# Substitutions in a nanobody against a phage protein

The target is a phage protein, possibly a single domain of it.

Target sequence: MSEPVDIDNDEEEFAENTLIEAIENQIANDNPPAAKATFNKLTLVGYEREEILNLMAHVLAVEIDAILEEDRAFDTQWYEAALRALPELPPEKQ

Starting nanobody, numbered sequentially along the chain: DVQLVESGGGLVQPGGSLRLSCAASESLESIAIMAWYRQGPGEQRELVAVIIGETITAYADSVKGRFTISRDNAKNMVYLLMSNLRPEDTAVYYCNRNGRSPWGQGTQVTVSS

Co-folded model of the target and the binder:
Amino acid sequence: MSEPVDIDNDEEEFAENTLIEAIENQIANDNPPAAKATFNKLTLVGYEREEILNLMAHVLAVEIDAILEEDRAFDTQWYEAALRALPELPPEKQ
Amino acid sequence: DVQLVESGGGLVQPGGSLRLSCAASESLESIAIMAWYRQGPGEQRELVAVIIGETITAYADSVKGRFTISRDNAKNMVYLLMSNLRPEDTAVYYCNRNGRSPWGQGTQVTVSS
Repeated sequence: MSEPVDIDNDEEEFAENTLIEAIENQIANDNPPAAKATFNKLTLVGYEREEILNLMAHVLAVEIDAILEEDRAFDTQWYEAALRALPELPPEKQ
Repeated sequence: DVQLVESGGGLVQPGGSLRLSCAASESLESIAIMAWYRQGPGEQRELVAVIIGETITAYADSVKGRFTISRDNAKNMVYLLMSNLRPEDTAVYYCNRNGRSPWGQGTQVTVSS
């Protein structure tokens, strides 16, 4: 994933704390189902909460970047699969 | 371009509620990210709430627990349900696709003490 420093407006709207809150909301709501499932799995394996949230936020950021570049709908199937594959991070989509 | 028209603003007492509406000129099914922003007097426009896909949401700290963003793709609408309103929520509220120009006219919310 390239550093977003040179892309002005879109990345300011998805600051790290916004992404983390989005992940927390997904876990709390159990929606999508992969969010709580992934959080529970990584907790059981021994990851700390902050580390898990950062990994999941990375997956969300990859999808958001692709949406903004391709101007397309959210890919729920890809997103859930990528979450379930953690701690293995996805390659950048393209 | 998708045209977005905000409505539902008005004058409300502190503690009151309002529901803002955003009507889209095209199908929202293909639009992954929708958001509400606000701009108070003399302030910069700030993100208030975002919805990504149908279920992924996040909120500014100042409105958490009080505001709810939602979307109804069948009606091509995005909503912001505002409750327990405070004078500092006074602003023009805008619906937008992730901060992209052009911006609509917005809808004025005024919370009087």

All structures and binding effects described here come from computation rather than measurement.

## 1. A32G

Replacing Ala32 in the binder's CDR1 with glycine has a positive predicted effect. The alanine rests against target Ile67, Ala73 and Phe74, whereas glycine makes a backbone-to-backbone hydrogen bond with target Arg72. Removing the methyl group probably lets the loop approach closely enough for the main chains to pair, a gain that seems to outweigh the lost packing. A32G becomes the incumbent, the design on which the next variant is built.

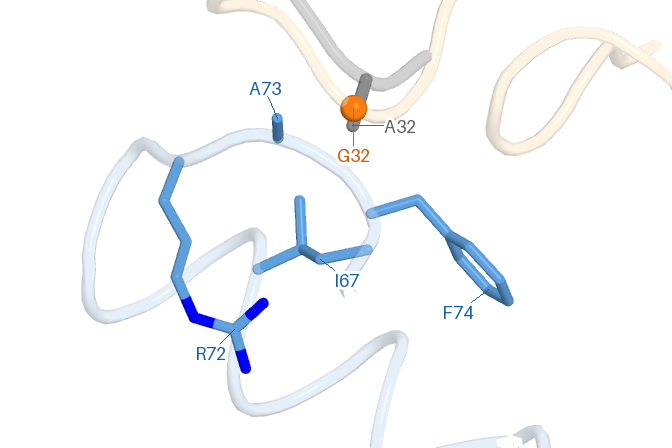
A32G with target Ile67, Arg72, Ala73 and Phe74, showing the old side chain in gray, the new residue in orange and the target residues in blue. In every panel, a dashed line is a polar contact in that particular model; the text counts only contacts that most of the models share.

## 2. S30G

Glycine in place of Ser30, also in CDR1, leaves predicted affinity essentially unchanged. Both residues form the same main-chain hydrogen bond with the backbone of target Ala73. That bond needs no side chain, which may be why the serine hydroxyl is dispensable. The incumbent keeps Ser30.

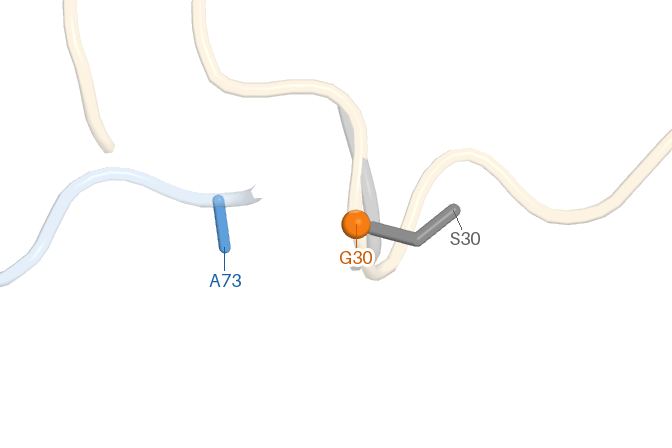
S30G in the binder, beside target Ala73.

## 3. G32E

With glutamate at binder position 32, predicted affinity falls sharply. The incumbent's Gly32 bonds to the backbone of target Arg72, but the variant cannot be placed reliably on the target, so its contacts are unknown. A plausible explanation is that a long, charged side chain finds neither room nor enough water where the two backbones meet. Gly32 stays.

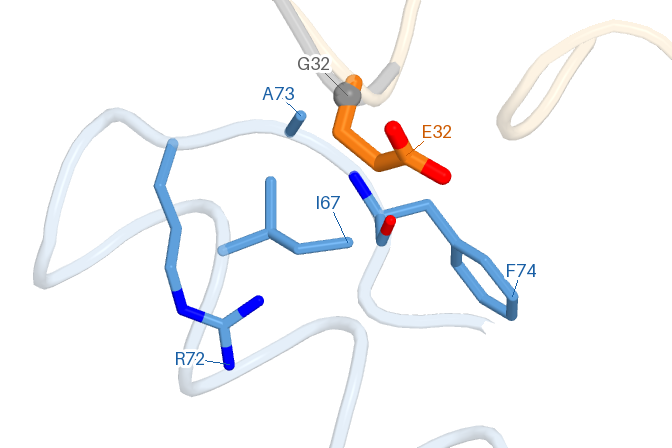
G32E laid onto the incumbent's pose, with target Ile67, Arg72, Ala73 and Phe74.

## 4. G32L

Leucine at the same CDR1 position is computed to be strongly unfavorable. Again, no trustworthy arrangement replaces the one in which Gly32 pairs with target Arg72. Leucine is uncharged and might seem a natural partner for target Ile67 and Phe74, so its failure alongside glutamate points to bulk as the shared problem. Hydrophobic neighbors help only when there is space to sit among them. The incumbent stands.

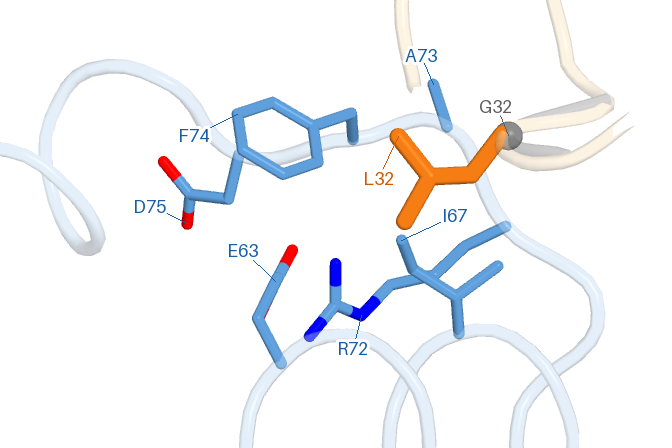
G32L superimposed on the incumbent's pose, with target residues including Ile67, Arg72, Ala73 and Phe74.

## 5. T55V

The variant with valine for Thr55, in CDR2, outperforms the incumbent in silico. Both side chains lie against target Asn31, so the contacts alone do not explain the gain. Valine has nearly the same branched shape as threonine, with a methyl in place of the hydroxyl, and may be less costly to shield from water. The substitution is carried forward, making the incumbent A32G/T55V.

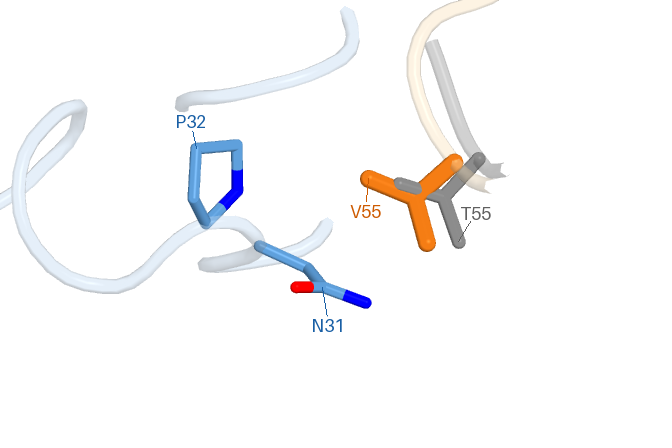
T55V next to target Asn31 and Pro32.

## 6. G32P

Proline in place of the binder's Gly32 has a large negative predicted effect. Its ring touches target Ile67 and Ala73, but the backbone bond to target Arg72 disappears. Elsewhere, binder Ser30 and Arg100 lose their hydrogen bonds to the backbone of target Ala73 and Leu68, respectively, and binder Ile33 parts from target Ile64.

New contacts from binder Ile56 to target Leu60 and from binder Ala58 to target Thr18 do not compensate. Proline adds bulk, restricts the backbone and lacks an amide hydrogen, any of which could spoil the close fit of CDR1. Gly32 is retained.

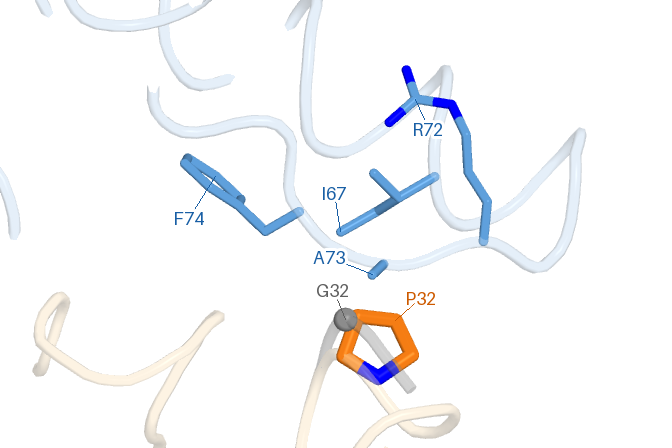
G32P with target Ile67, Arg72, Ala73 and Phe74.

## 7. V55L

Predicted affinity falls steeply when Val55 in CDR2 becomes leucine. The contact with target Asn31 persists, leaving no obvious cause for the loss. Leucine is longer and branches farther from the backbone, so the site may prefer the compact shape that valine and threonine share. Greater hydrophobicity alone does not appear to help. The incumbent keeps Val55.

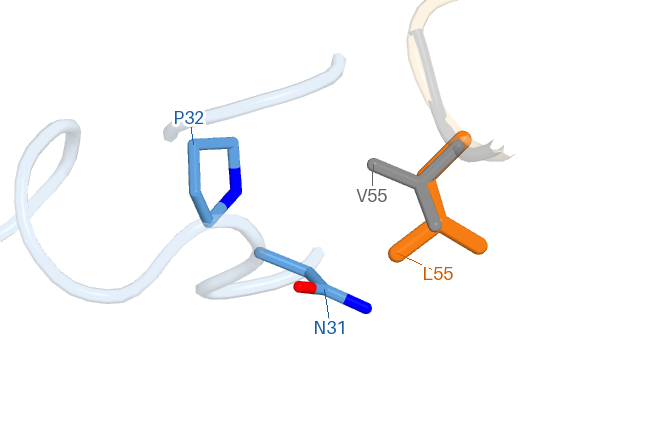
V55L beside target Asn31 and Pro32.

## 8. R100K

Exchanging Arg100 in CDR3 for lysine is computed to be about neutral. Arginine forms a salt bridge with target Asp71 and a hydrogen bond to the backbone of target Leu68, while lysine holds no lasting contact with the target. These interactions apparently contribute little on balance, perhaps because water satisfies the same polar groups nearly as well. The substitution is not adopted.

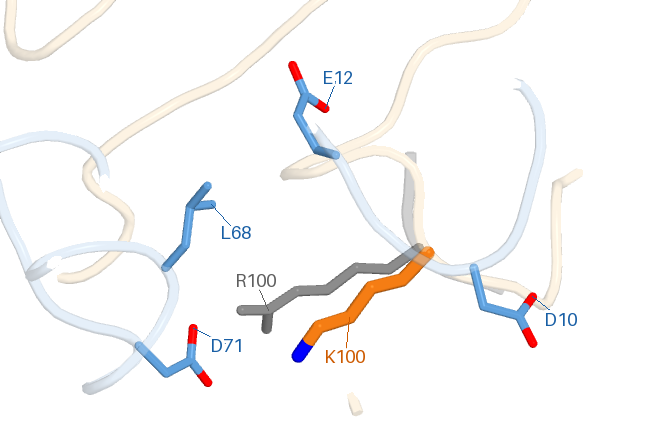
R100K with target Asp10, Glu12, Leu68 and Asp71.

## 9. I56S

Serine at CDR2 position 56 underperforms the incumbent's isoleucine in silico. Ile56 nestles against target Gln26, Phe74 and Tyr79. Serine still touches Gln26 and adds a hydrogen bond to it, but reaches neither aromatic ring. Binder Ile52 gains a contact with target Leu60, while binder Arg100 loses its links to target Leu68 and Asp71. The likeliest cost is the missing nonpolar contact with the rings, so Ile56 appears useful and it stays in the incumbent.

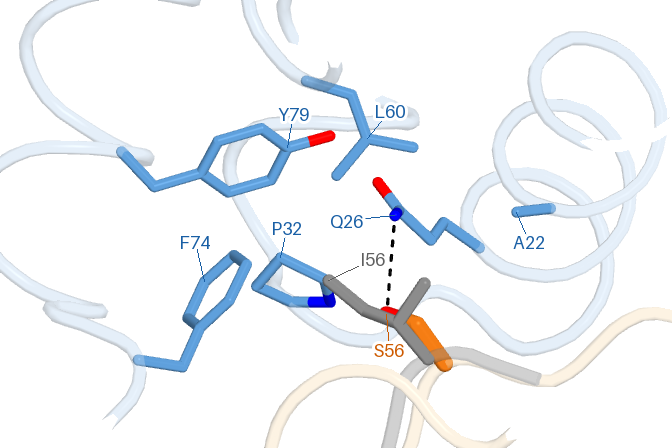
I56S among target residues including Gln26, Leu60, Phe74 and Tyr79.

## 10. I52P

The predicted effect of proline for Ile52, in CDR2, is strongly negative. Isoleucine sits against target Ile64 and Phe74, a good match of nonpolar surfaces, whereas the proline variant yields no dependable model of the complex. Proline could both remove that packing and distort the backbone leading into the loop, and this variant cannot separate the two. The incumbent is unchanged.

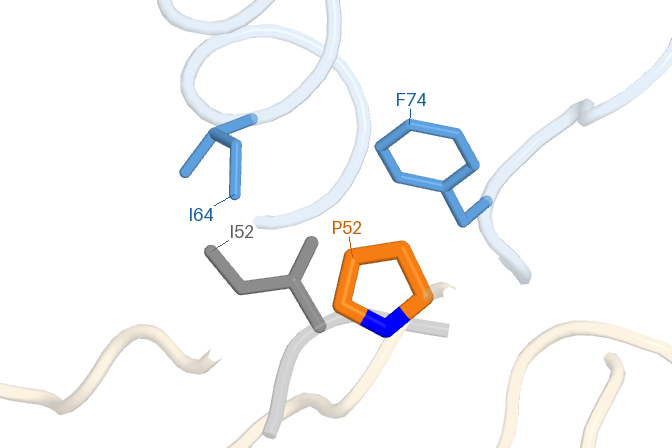
I52P with target Ile64 and Phe74.

## 11. G99P

Predicted affinity rises when Gly99 in CDR3 becomes proline. Glycine only grazes target Glu11, while the proline ring settles against target Glu13. Binder Arg100 loses its hydrogen bond to target Leu68 and its salt bridge with target Asp71, interactions that R100K already suggests are expendable.

The benefit may come from the new packing, from a stiffer loop that gives up less freedom on binding, or from both. Set beside binder positions 32 and 52, this shows how much proline's effect depends on its location. The incumbent is now A32G/T55V/G99P.

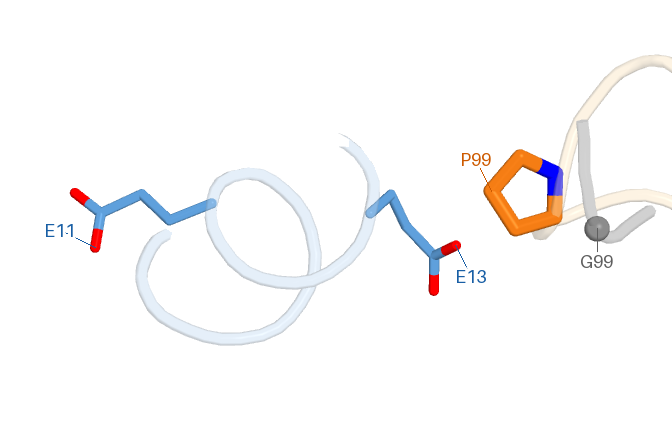
G99P near target Glu11 and Glu13.

## 12. G53L

Leucine in place of Gly53, in CDR2, underperforms by a wide margin in silico. Glycine makes only glancing contact with target Phe74, and the variant's position on the target is too uncertain to interpret. A light contact need not mean there is a cavity to fill: leucine may collide with the target, or the turn may require backbone angles that favor glycine. Gly53 remains.

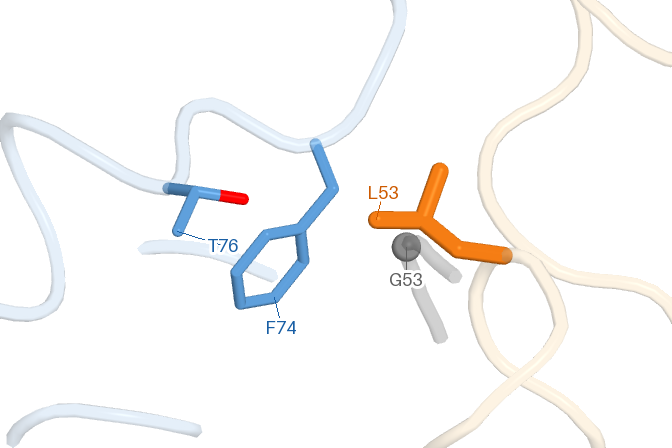
G53L beside target Phe74 and Thr76.

## 13. I56V

Shortening the binder's Ile56 to valine is computed to be highly unfavorable. Valine keeps the contact with target Gln26 but no longer reaches target Phe74 or Tyr79. Serine loses the same aromatic partners, which supports the inference that this position needs isoleucine's reach. Why the more conservative substitution suffers the larger drop is unclear, although serine's hydrogen bond may offset part of its loss. The incumbent keeps Ile56.

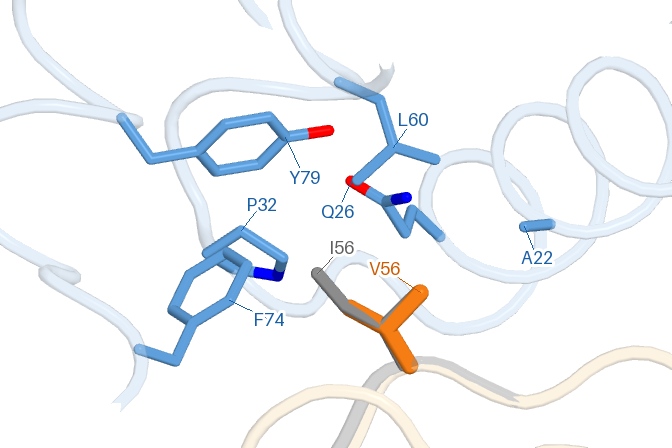
I56V among target residues including Gln26, Phe74 and Tyr79.

## 14. T57V

Valine for Thr57 in CDR2 makes no appreciable difference to predicted affinity. Either residue forms a hydrogen bond to target Asn25 through its backbone. The exchange that helps at binder position 55 is thus neutral here, presumably because the main chain supplies the contact. Thr57 is kept.

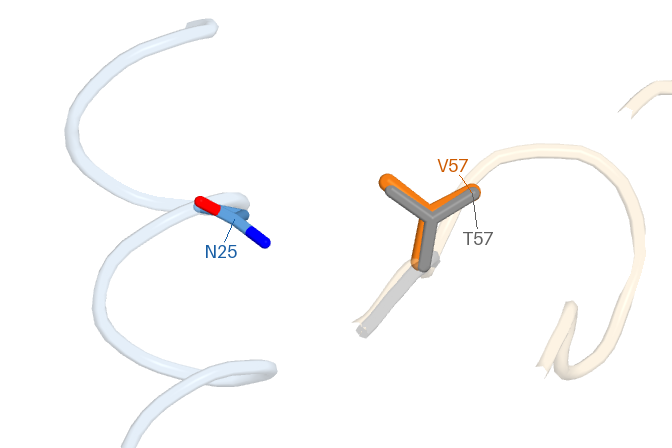
T57V next to target Asn25.

## 15. V55Q

Glutamine at binder position 55 has a negative predicted effect. It trades valine's packing against target Asn31 for a hydrogen bond to that residue, and neighboring binder Ile56 loses touch with target Tyr79. The new bond may not repay the cost of ordering a flexible side chain and disturbing its neighbor. Together with threonine and leucine, this suggests a site best served by a short, nonpolar residue. Val55 stays.

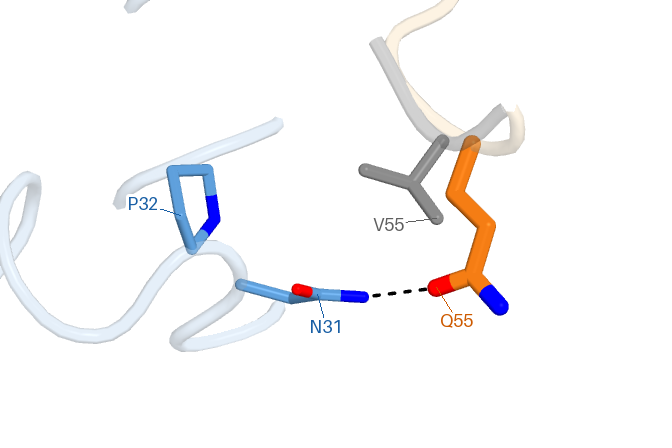
V55Q with target Asn31 and Pro32.

## 16. R97N

The variant with asparagine for Arg97, in CDR3, performs on a par with the incumbent in silico. The salt bridge to target Asp71 is lost, and asparagine merely brushes target Leu68. Meanwhile, binder Asn98 gains a hydrogen bond to the backbone of that leucine, and binder Ala58 meets target Thr18. Either the bridge is worth little or the new contacts make up for it. Arg97 is retained.

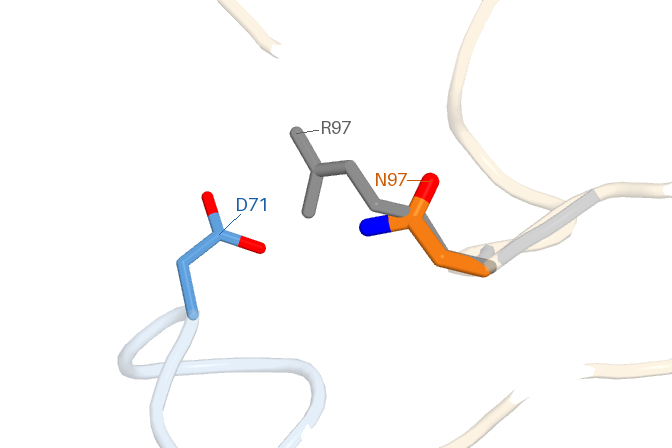
R97N beside target Asp71.

## 17. Y59E

Predicted affinity holds roughly steady when Tyr59 in CDR2 becomes glutamate. Tyrosine's backbone hydrogen bond to target Glu21 gives way to a close approach between two negative charges. That would ordinarily be a liability, so the contacts do not account for the result, though water may screen the repulsion. The incumbent keeps Tyr59.

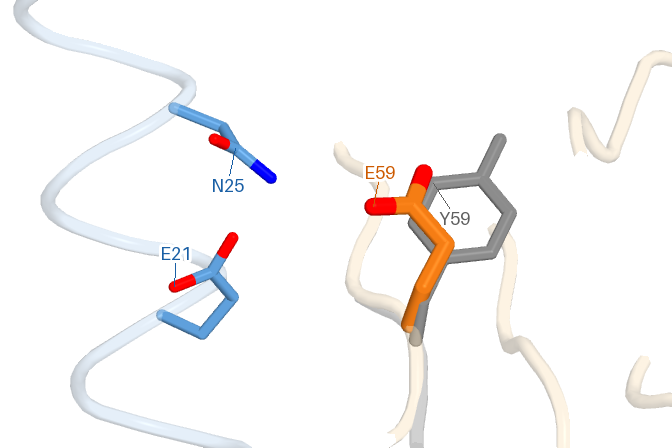
Y59E with target Glu21 and Asn25.

## 18. A58N

Changing Ala58 in CDR2 to asparagine makes predicted affinity fall markedly. Alanine fits against Glu21 and Ala22 on a target helix. Asparagine still touches Glu21 and forms hydrogen bonds with it and with target Asn25, but gives up Ala22. Binder Tyr59 also loses its backbone bond to target Glu21, and binder Lys64 its packing against that residue. The larger side chain probably wedges this stretch of the binder away from the helix. Ala58 stays.

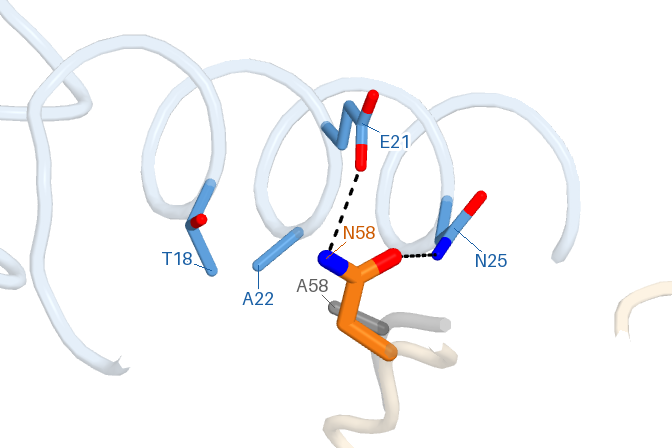
A58N with target Thr18, Glu21, Ala22 and Asn25.

## The resulting design and the target's preferences

The best design overall is A32G/T55V/G99P. It far outperforms the starting nanobody in silico, and its interface is predicted with confidence.

Final sequence: DVQLVESGGGLVQPGGSLRLSCAASESLESIGIMAWYRQGPGEQRELVAVIIGEVITAYADSVKGRFTISRDNAKNMVYLLMSNLRPEDTAVYYCNRNPRSPWGQGTQVTVSS

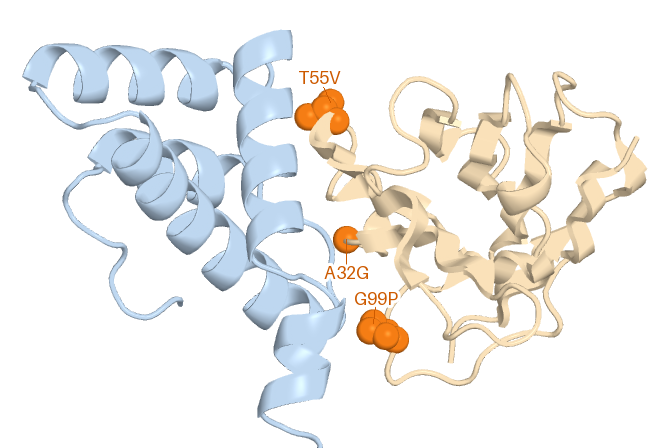
The whole final complex, with the target in pale blue, the binder in pale orange and the side chains that differ from the start as orange spheres.

The predictions favor a nonpolar core in which binder Ile33, Val50, Ile52 and Ile56 together cover target Phe14, Leu60, Ile64, Ile67, Leu68, Phe74 and Tyr79. Isoleucine is preferred to the alternatives tried at 52 and 56, while the roles of Ile33 and Val50 rest on modelled contacts alone. Around this core, the backbone of binder residues 32, 57 and 59 forms hydrogen bonds to target Arg72, Asn25 and Glu21, respectively.

Elsewhere in the binder, the predictions favor compact residues: glycine at 32 and 53, valine at 55 against target Asn31, alanine at 58 against the target helix, and proline at 99 against target Glu13. Binder positions 30, 57, 59, 97 and 100 each tolerate the one substitution tried, even where a salt bridge disappears.

The changes to avoid, by these computations, are added bulk at binder positions 32, 53, 55 and 58, a shorter side chain at 56, and proline at 32 or 52. At 55, 56 and 58 alike, a well-fitted nonpolar side chain is predicted to serve better than a polar one that adds hydrogen bonding.